User: The target is a DUF3800 domain-containing protein from Streptomycetaceae.

Target sequence: MGMVMFVDETTSGDRGAGWGIEIAEERLALRELIRRRVFQEVAEYNARTPGVFQGLVQPEDTERVLNGYALRTPRRIDPEAQSELALKAFAGNGFLVLVGERQVTGLDEEIEPALGTEVTFLKLVPLVGG

Starting binder sequence: SKRERIIARNLRNAVASRVRKYGVSKEEIDKIVDAAREHMSEEDYEKVREIAEENAGDPDEAVYAIADYLAERENIEALGIALQVLLSQ

Structure prediction before any mutation:
Amino acid sequence: MGMVMFVDETTSGDRGAGWGIEIAEERLALRELIRRRVFQEVAEYNARTPGVFQGLVQPEDTERVLNGYALRTPRRIDPEAQSELALKAFAGNGFLVLVGERQVTGLDEEIEPALGTEVTFLKLVPLVGG
Amino acid sequence: SKRERIIARNLRNAVASRVRKYGVSKEEIDKIVDAAREHMSEEDYEKVREIAEENAGDPDEAVYAIADYLAERENIEALGIALQVLLSQ
Repeated sequence: MGMVMFVDETTSGDRGAGWGIEIAEERLALRELIRRRVFQEVAEYNARTPGVFQGLVQPEDTERVLNGYALRTPRRIDPEAQSELALKAFAGNGFLVLVGERQVTGLDEEIEPALGTEVTFLKLVPLVGG
Repeated sequence: SKRERIIARNLRNAVASRVRKYGVSKEEIDKIVDAAREHMSEEDYEKVREIAEENAGDPDEAVYAIADYLAERENIEALGIALQVLLSQ
């Protein structure tokens, strides 16, 4: 068990500073890793004064802004619904997941979050006109 | 940098995996080259076109070779575009 570092990056070279989450399990499926990330970012958003959601995937009824997604009206985000959106985005290749230096392509593939493991969420840049 | 190499190789592998599973058409290759053109140097663009022409009879091999070349050049943007074109088909 240990601290897993999440790093967000785009194919245009944008890269976040990274942030960590502690994982007690020696192994867990990628599905669960994504779910925990989403639950954490939703919990942090829901605990704050309404503002910009800085999460993995776009919630419903939001606009993309410089540092995340702006909700048109203040509301709490449902972490289960948000997790389902993230899993669908992964299944549709909206982002790739690298554990260390290797891509994990299956939601049921198990990850060993050893000490110092980095997990990169690589977002694809939208095509021109899209 | 080492991170750019890692990302490029993983994007290359994702492109190759998609082509292995679904194949690729010449039209898709043309779309990839056109969409990625502004993210390639003139040298890289000429080489990519050469690879596509040399492999015109085997589109899958053309994309494998193009992806390998772009990964060697650590061209993350072009590789990302190639993957997006394949995924949008």

Every structure and binding outcome here is a prediction from a modeled interface, not a measurement.

The first design changes the binder's N to R at position 10 and G to M at position 80. N10 rests on target L98 and hydrogen-bonds to the backbone of E101 and Q103, while G80 grazes target T11. Is this a gain or a loss for binding?

Expert: A predicted loss against the starting design. The binder has no reliable modeled placement, so its new contacts are unknown. Both side chains grow, and either may crowd the interface.

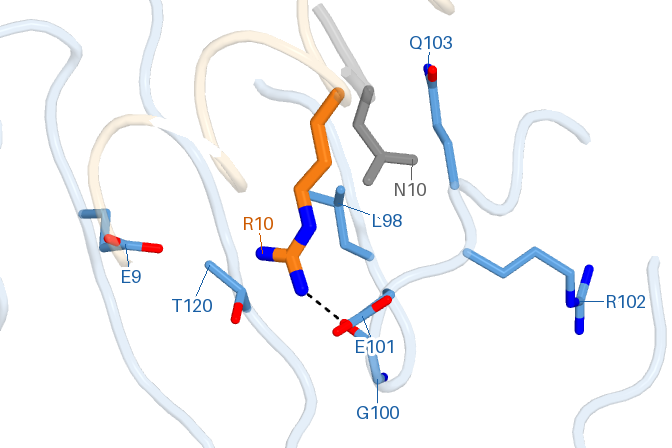
N to R at position 10 is shown with the old side chain gray, the new one orange, and target residues including L98, E101 and Q103 blue. The close-ups each come from a single predicted structure, whose polar contacts are dashed; the text follows the consensus of the predictions, so the two can differ.

User: Take R to A at position 3 and Q to N at position 84. R3 forms salt bridges with target E9 and E118, hydrogen-bonds to T120 and lies against the like-charged R15. Q84 touches target L124 and L127 and hydrogen-bonds to the V125 backbone. Is this deleterious to binding?

Expert: Yes, it is predicted to be deleterious, and no dependable pose emerges. Alanine cannot pair with acidic side chains, and the shorter asparagine may not reach the target's loop. Either could be responsible.

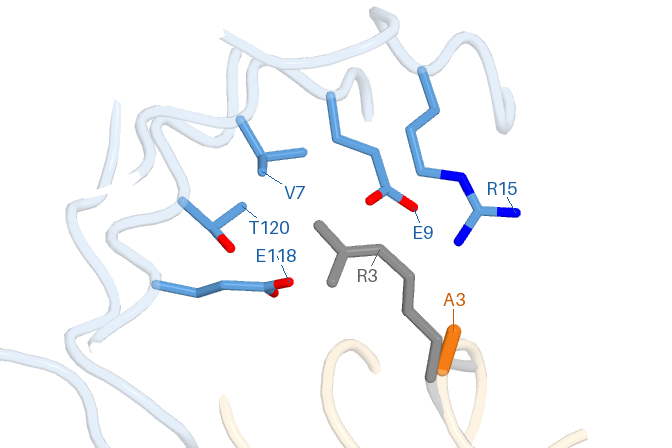
R to A at position 3 is overlaid on the earlier pose beside target E9, R15, E118 and T120.

User: Do K to G at position 2 and G to S at position 80 strengthen or weaken binding? K2 forms a salt bridge with target E101, and G80 only brushes target T11.

Expert: They are predicted to weaken it, leaving the binder's placement uncertain. Glycine removes a charge and may loosen the start of the first helix, while position 80 may have little room even for serine.

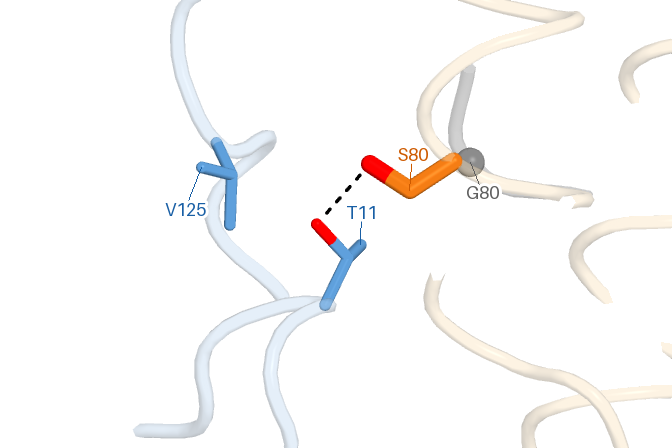
G to S at position 80 appears with target T11 and V125.

User: With L to F at position 11 and I to G at position 81, does the design bind more or less avidly? L11 sits against target T11 and L122, and I81 skims target L127.

Expert: Less avidly, by prediction, with no trustworthy arrangement of the complex. The rigid ring may not fit where leucine does, or glycine may destabilize the binder's fifth helix.

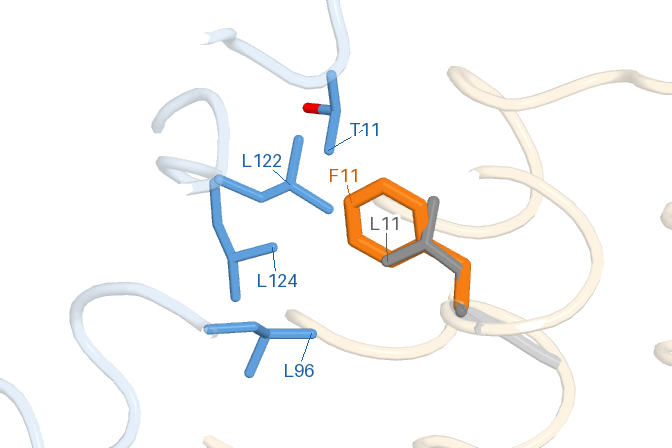
L to F at position 11 is overlaid on the earlier pose among target T11, L96, L122 and L124.

User: Next come E to H at position 77 and Q to H at position 84. E77 leans on target S12, and Q84 holds the target loop at L124, V125 and L127. A gain or a loss?

Expert: A loss in computed binding, and the new contacts cannot be read with confidence. Histidine may lack the reach and flexibility that let glutamine find the loop's backbone, though position 77 could also contribute.

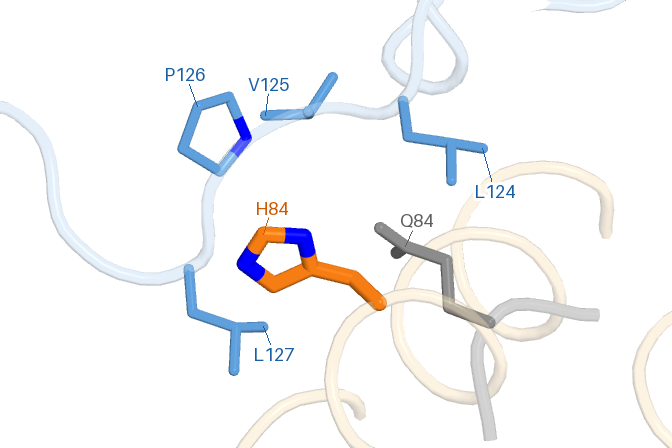
Q to H at position 84 is drawn beside target L124, V125, P126 and L127.

User: Is it deleterious to change L to V at position 11 and L to Y at position 87? L11 contacts target T11 and L122, and L87 rests on target N93.

Expert: Yes, binding is expected to suffer, and the model settles on no convincing pose. Valine is shorter than leucine and less suited to a helix, while tyrosine may sit awkwardly by target N93. Their effects cannot be separated.

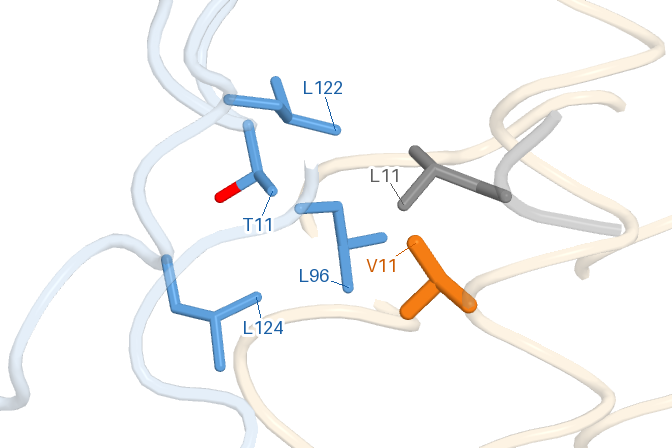
L to V at position 11 appears among target T11, L96, L122 and L124.

User: Consider R to L at position 3 and I to V at position 7. R3 has polar contacts with target E9, E118 and T120, and I7 lies against target E9 and L122. Does binding strengthen or weaken?

Expert: It is predicted to weaken, so the start remains the best design so far. The binder's position is unresolved. Leucine offers bulk but none of arginine's polar bonds, and valine may leave a gap over the target's strands.

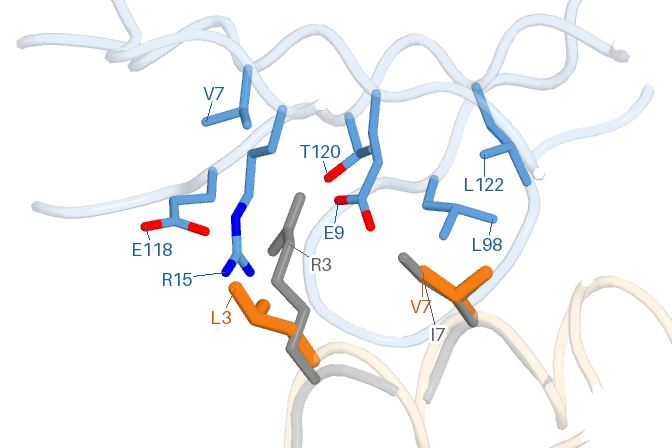
R to L at position 3 and I to V at position 7 are overlaid on the earlier pose near target E9, E118, T120 and L122.

User: What about I to V at position 76 and L to R at position 87? I76 touches target T11, and L87 touches target N93. Does this design bind more or less avidly?

Expert: Far more avidly in the prediction, and both changes carry forward. V76 still touches target T11. R87 lies against target N93 and G94 and hydrogen-bonds to the backbone of G92 and N93. Binder R18 gains a hydrogen bond to target N93, and binder L83 now touches that residue too. Meanwhile, the salt bridges from binder K2 to target E101 and from binder R3 to target E118 disappear.

Arginine can donate hydrogen bonds to backbone carbonyls, as leucine's side chain cannot. That plausibly explains the gain, although the valine's share is unknown.

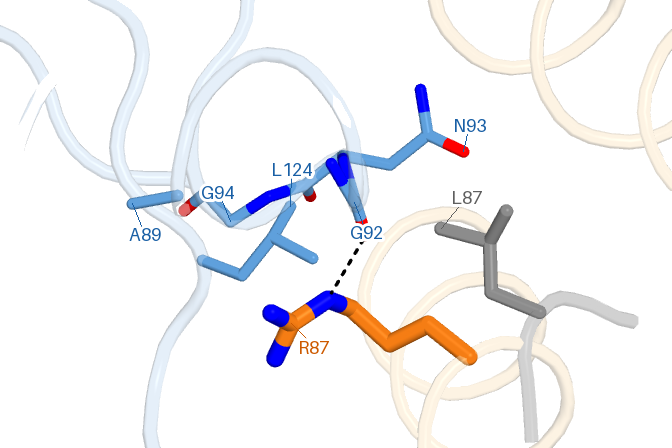
L to R at position 87 is shown with target G92, N93 and G94.

User: On that design, are R to M at position 3 and I to N at position 81 a gain or a loss? R3 now pairs with target E9 and hydrogen-bonds to T120, while I81 grazes target L127.

Expert: A large predicted loss, with no credible bound arrangement. Methionine is long but cannot replace the salt bridge, and asparagine may disturb the binder's own helix.

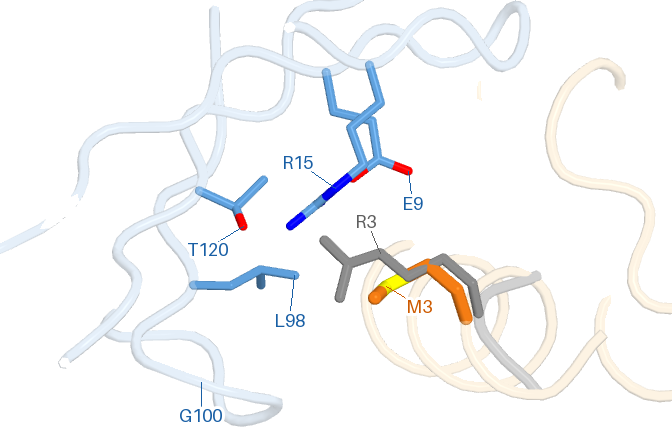
R to M at position 3 is overlaid on the earlier pose beside target E9, R15 and T120.

User: Do L to F at position 83 and Q to R at position 84 strengthen or weaken binding? L83 contacts target N93 and L124. Q84 contacts target L124 and L127 and bonds to the V125 backbone.

Expert: They are predicted to weaken it greatly, and the binder shifts. F83 meets target N93 and V125, while R84 only brushes the loop, without the backbone bond. Binder K2 regains target E101, but binder R3 loses its bond to target T120, and binder I6 leaves target E101. The larger side chains may lever the binder out of its fit.

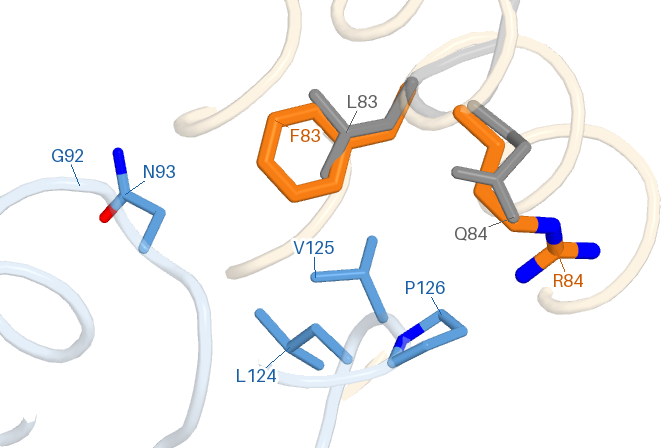
L to F at position 83 and Q to R at position 84 appear near target N93, L124 and V125, with the old binder overlaid on the new pose.

User: Take I to R at position 7 and E to T at position 77. I7 rests on target E9 and L122, while E77 now only skims target T11 and S12. Is binding more or less avid?

Expert: Far less avid, as modeled, and no reliable pose is found. Although target E9 is nearby, arginine may be too long and polar for the spot against L122. Threonine could also weaken the fifth helix.

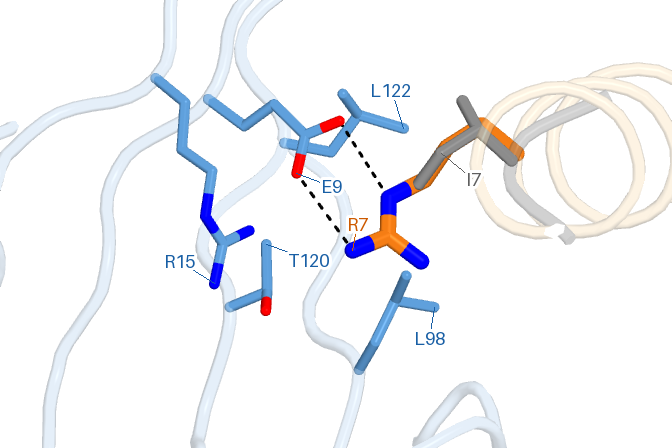
I to R at position 7 is drawn with target E9, R15, L98 and L122.

User: Are E to P at position 77 and R to L at position 87 a gain or a loss? E77 lightly touches target T11 and S12, and R87 bonds to the backbone of target G92 and N93.

Expert: A large loss in predicted binding. P77 grazes target T11, and L87 touches target N93 without the backbone bonds. Binder R18 and L83 lose their links to N93 too. Salt bridges gained from binder R3 to target E118 and binder R9 to target E101 do not compensate. This supports a role for R87, though proline may also strain the helix.

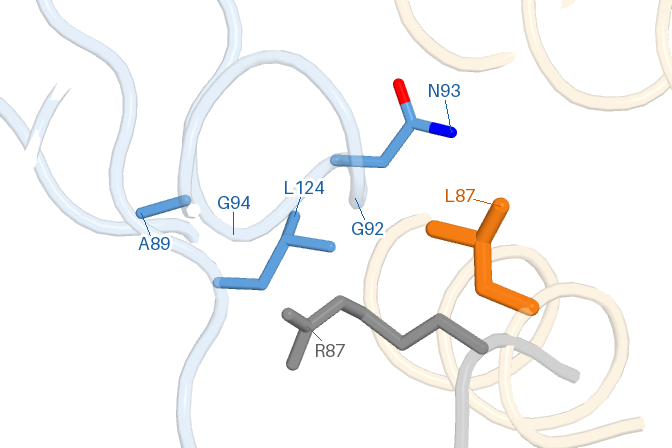
R to L at position 87 appears beside target G92, N93 and G94.

User: Is it deleterious to change R to Q at position 3 and V to R at position 85? R3 engages target E9 and T120, and V85 sits against target L127.

Expert: Yes, severely so in the prediction, with the binder's placement in doubt. Glutamine can hydrogen-bond but has no charge to offer target E9, and arginine at 85 replaces a hydrophobic partner for target L127. Either may be costly.

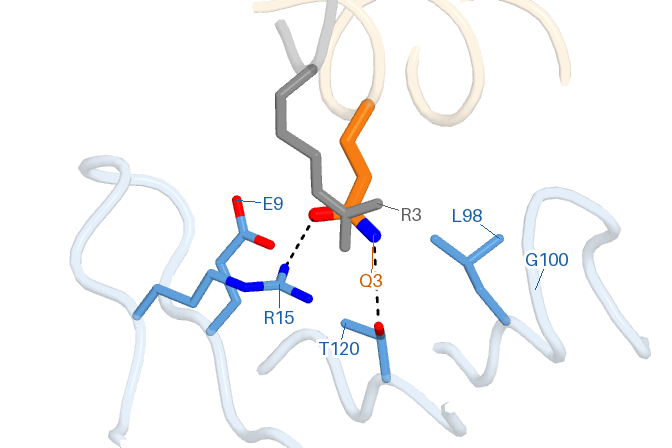
R to Q at position 3 is shown with target E9, R15 and T120.

User: Do N to A at position 10 and K to R at position 31 strengthen or weaken binding? N10 touches target L98 and bonds to the backbone of E101 and Q103. K31, in the second helix, has no lasting target contact.

Expert: They are predicted to strengthen it, and both carry forward. A10 rests on target Q103, while R31 also makes no steady contact. Binder L11 gains target L96, binder R18 bonds to the target's G92 backbone, and binder K2 again pairs with target E101, though binder I7 leaves target E9.

Asparagine's hydrogen bonds thus seem dispensable. A small, helix-favoring alanine may let the first helix seat better, consistent with the loss in the design carrying arginine here. An indirect effect of R31 remains possible.

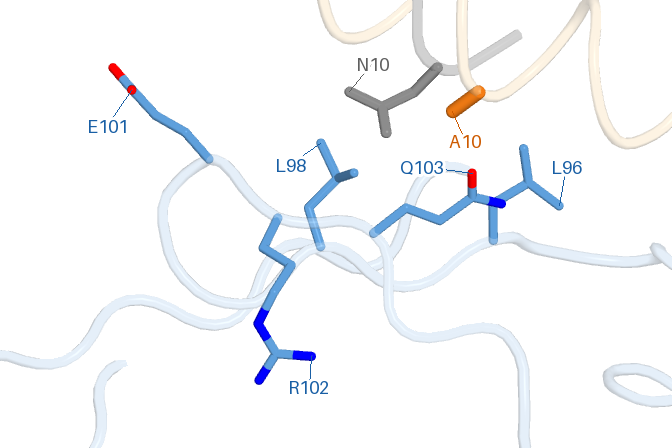
N to A at position 10 is drawn with target L96, L98, E101 and Q103.

User: Consider K to R at position 2 and I to V at position 6. K2 forms a salt bridge with target E101, and I6 leans on the same residue. Does this bind more or less avidly than the best design so far?

Expert: About equally avidly, by prediction, so neither change is kept. R2 retains the salt bridge and also lies against target E101, and V6 preserves isoleucine's contact. Similar chemistry probably does the same job at both positions.

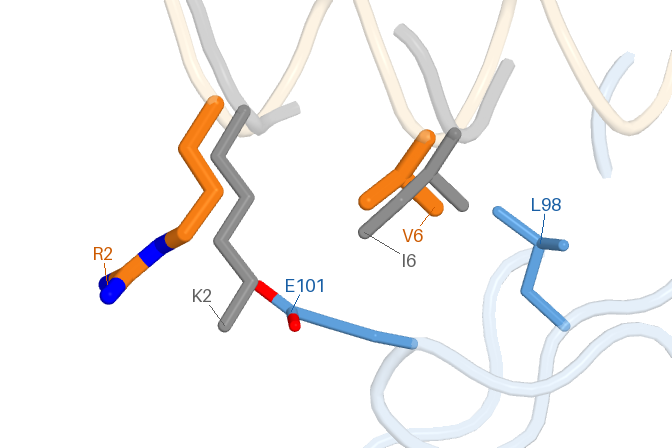
K to R at position 2 and I to V at position 6 appear beside target L98 and E101.

User: Are E to D at position 77 and L to S at position 83 a gain or a loss? E77 rests on target S12, and L83 on target N93 and L124.

Expert: A large predicted loss. D77 only grazes target T11, and S83 hardly reaches target L124. Binder N13 gains a hydrogen bond to target Q103, but binder L11, R18 and V76 lose their links to target L96, G92 and T11, respectively. Lost hydrophobic packing at 83 is a likely cause, although the shorter aspartate may contribute.

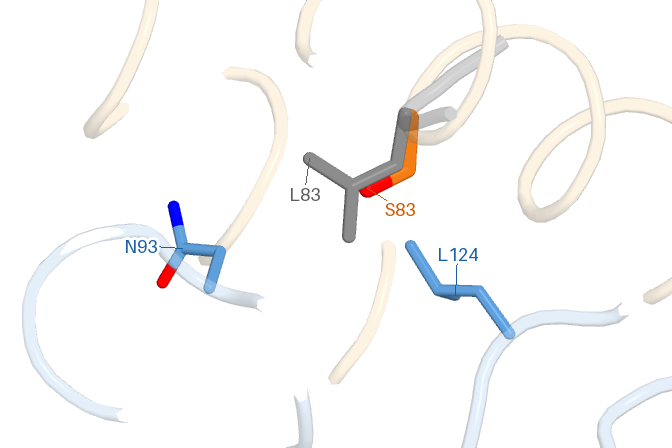
L to S at position 83 is shown with target N93 and L124.

User: Which design is best overall?

Expert: The one combining N to A at position 10, K to R at position 31, I to V at position 76 and L to R at position 87. It is predicted to bind far better than the start, with a confidently modeled interface.

Its sequence is: SKRERIIARALRNAVASRVRKYGVSKEEIDRIVDAAREHMSEEDYEKVREIAEENAGDPDEAVYAIADYLAERENVEALGIALQVLRSQ

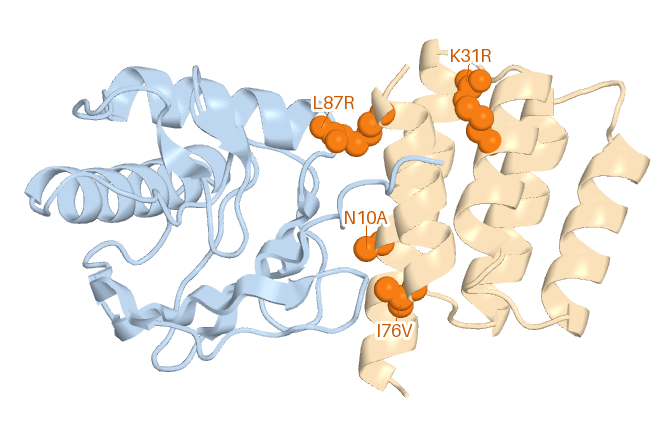
The whole final complex shows the target in pale blue and the binder in pale orange, with side chains that differ from the start as orange spheres.

User: What does this target want from a binder?

Expert: The predictions favor an interface carried by the binder's first and fifth helices. Because the changes come in pairs, each preference is an inference.

In the first helix, they favor arginine at 3 for target E9 and T120, and a small residue at 10 against target Q103. Isoleucine at 7 and leucine at 11 cover the hydrophobic strand surface at target L122, with binder L11 and A14 reaching target L96. Beside target E101, lysine or arginine seems to serve at 2, and isoleucine or valine at 6.

In the fifth helix, they favor arginine at 87, which joins binder R18 in bonding to the target backbone around G92. Leucine at 83, glutamine at 84 and valine at 85 hold the target loop from L124 to L127, while binder V76 and E77 meet target T11 and S12.

The predictions argue against removing the charge at 3 or 87, adding charge at 7 or 85, enlarging 10 or 80, and reshaping the side chains at 11, 83 or 84. Designs that introduce glycine or proline into these helices also fare worse in predicted binding.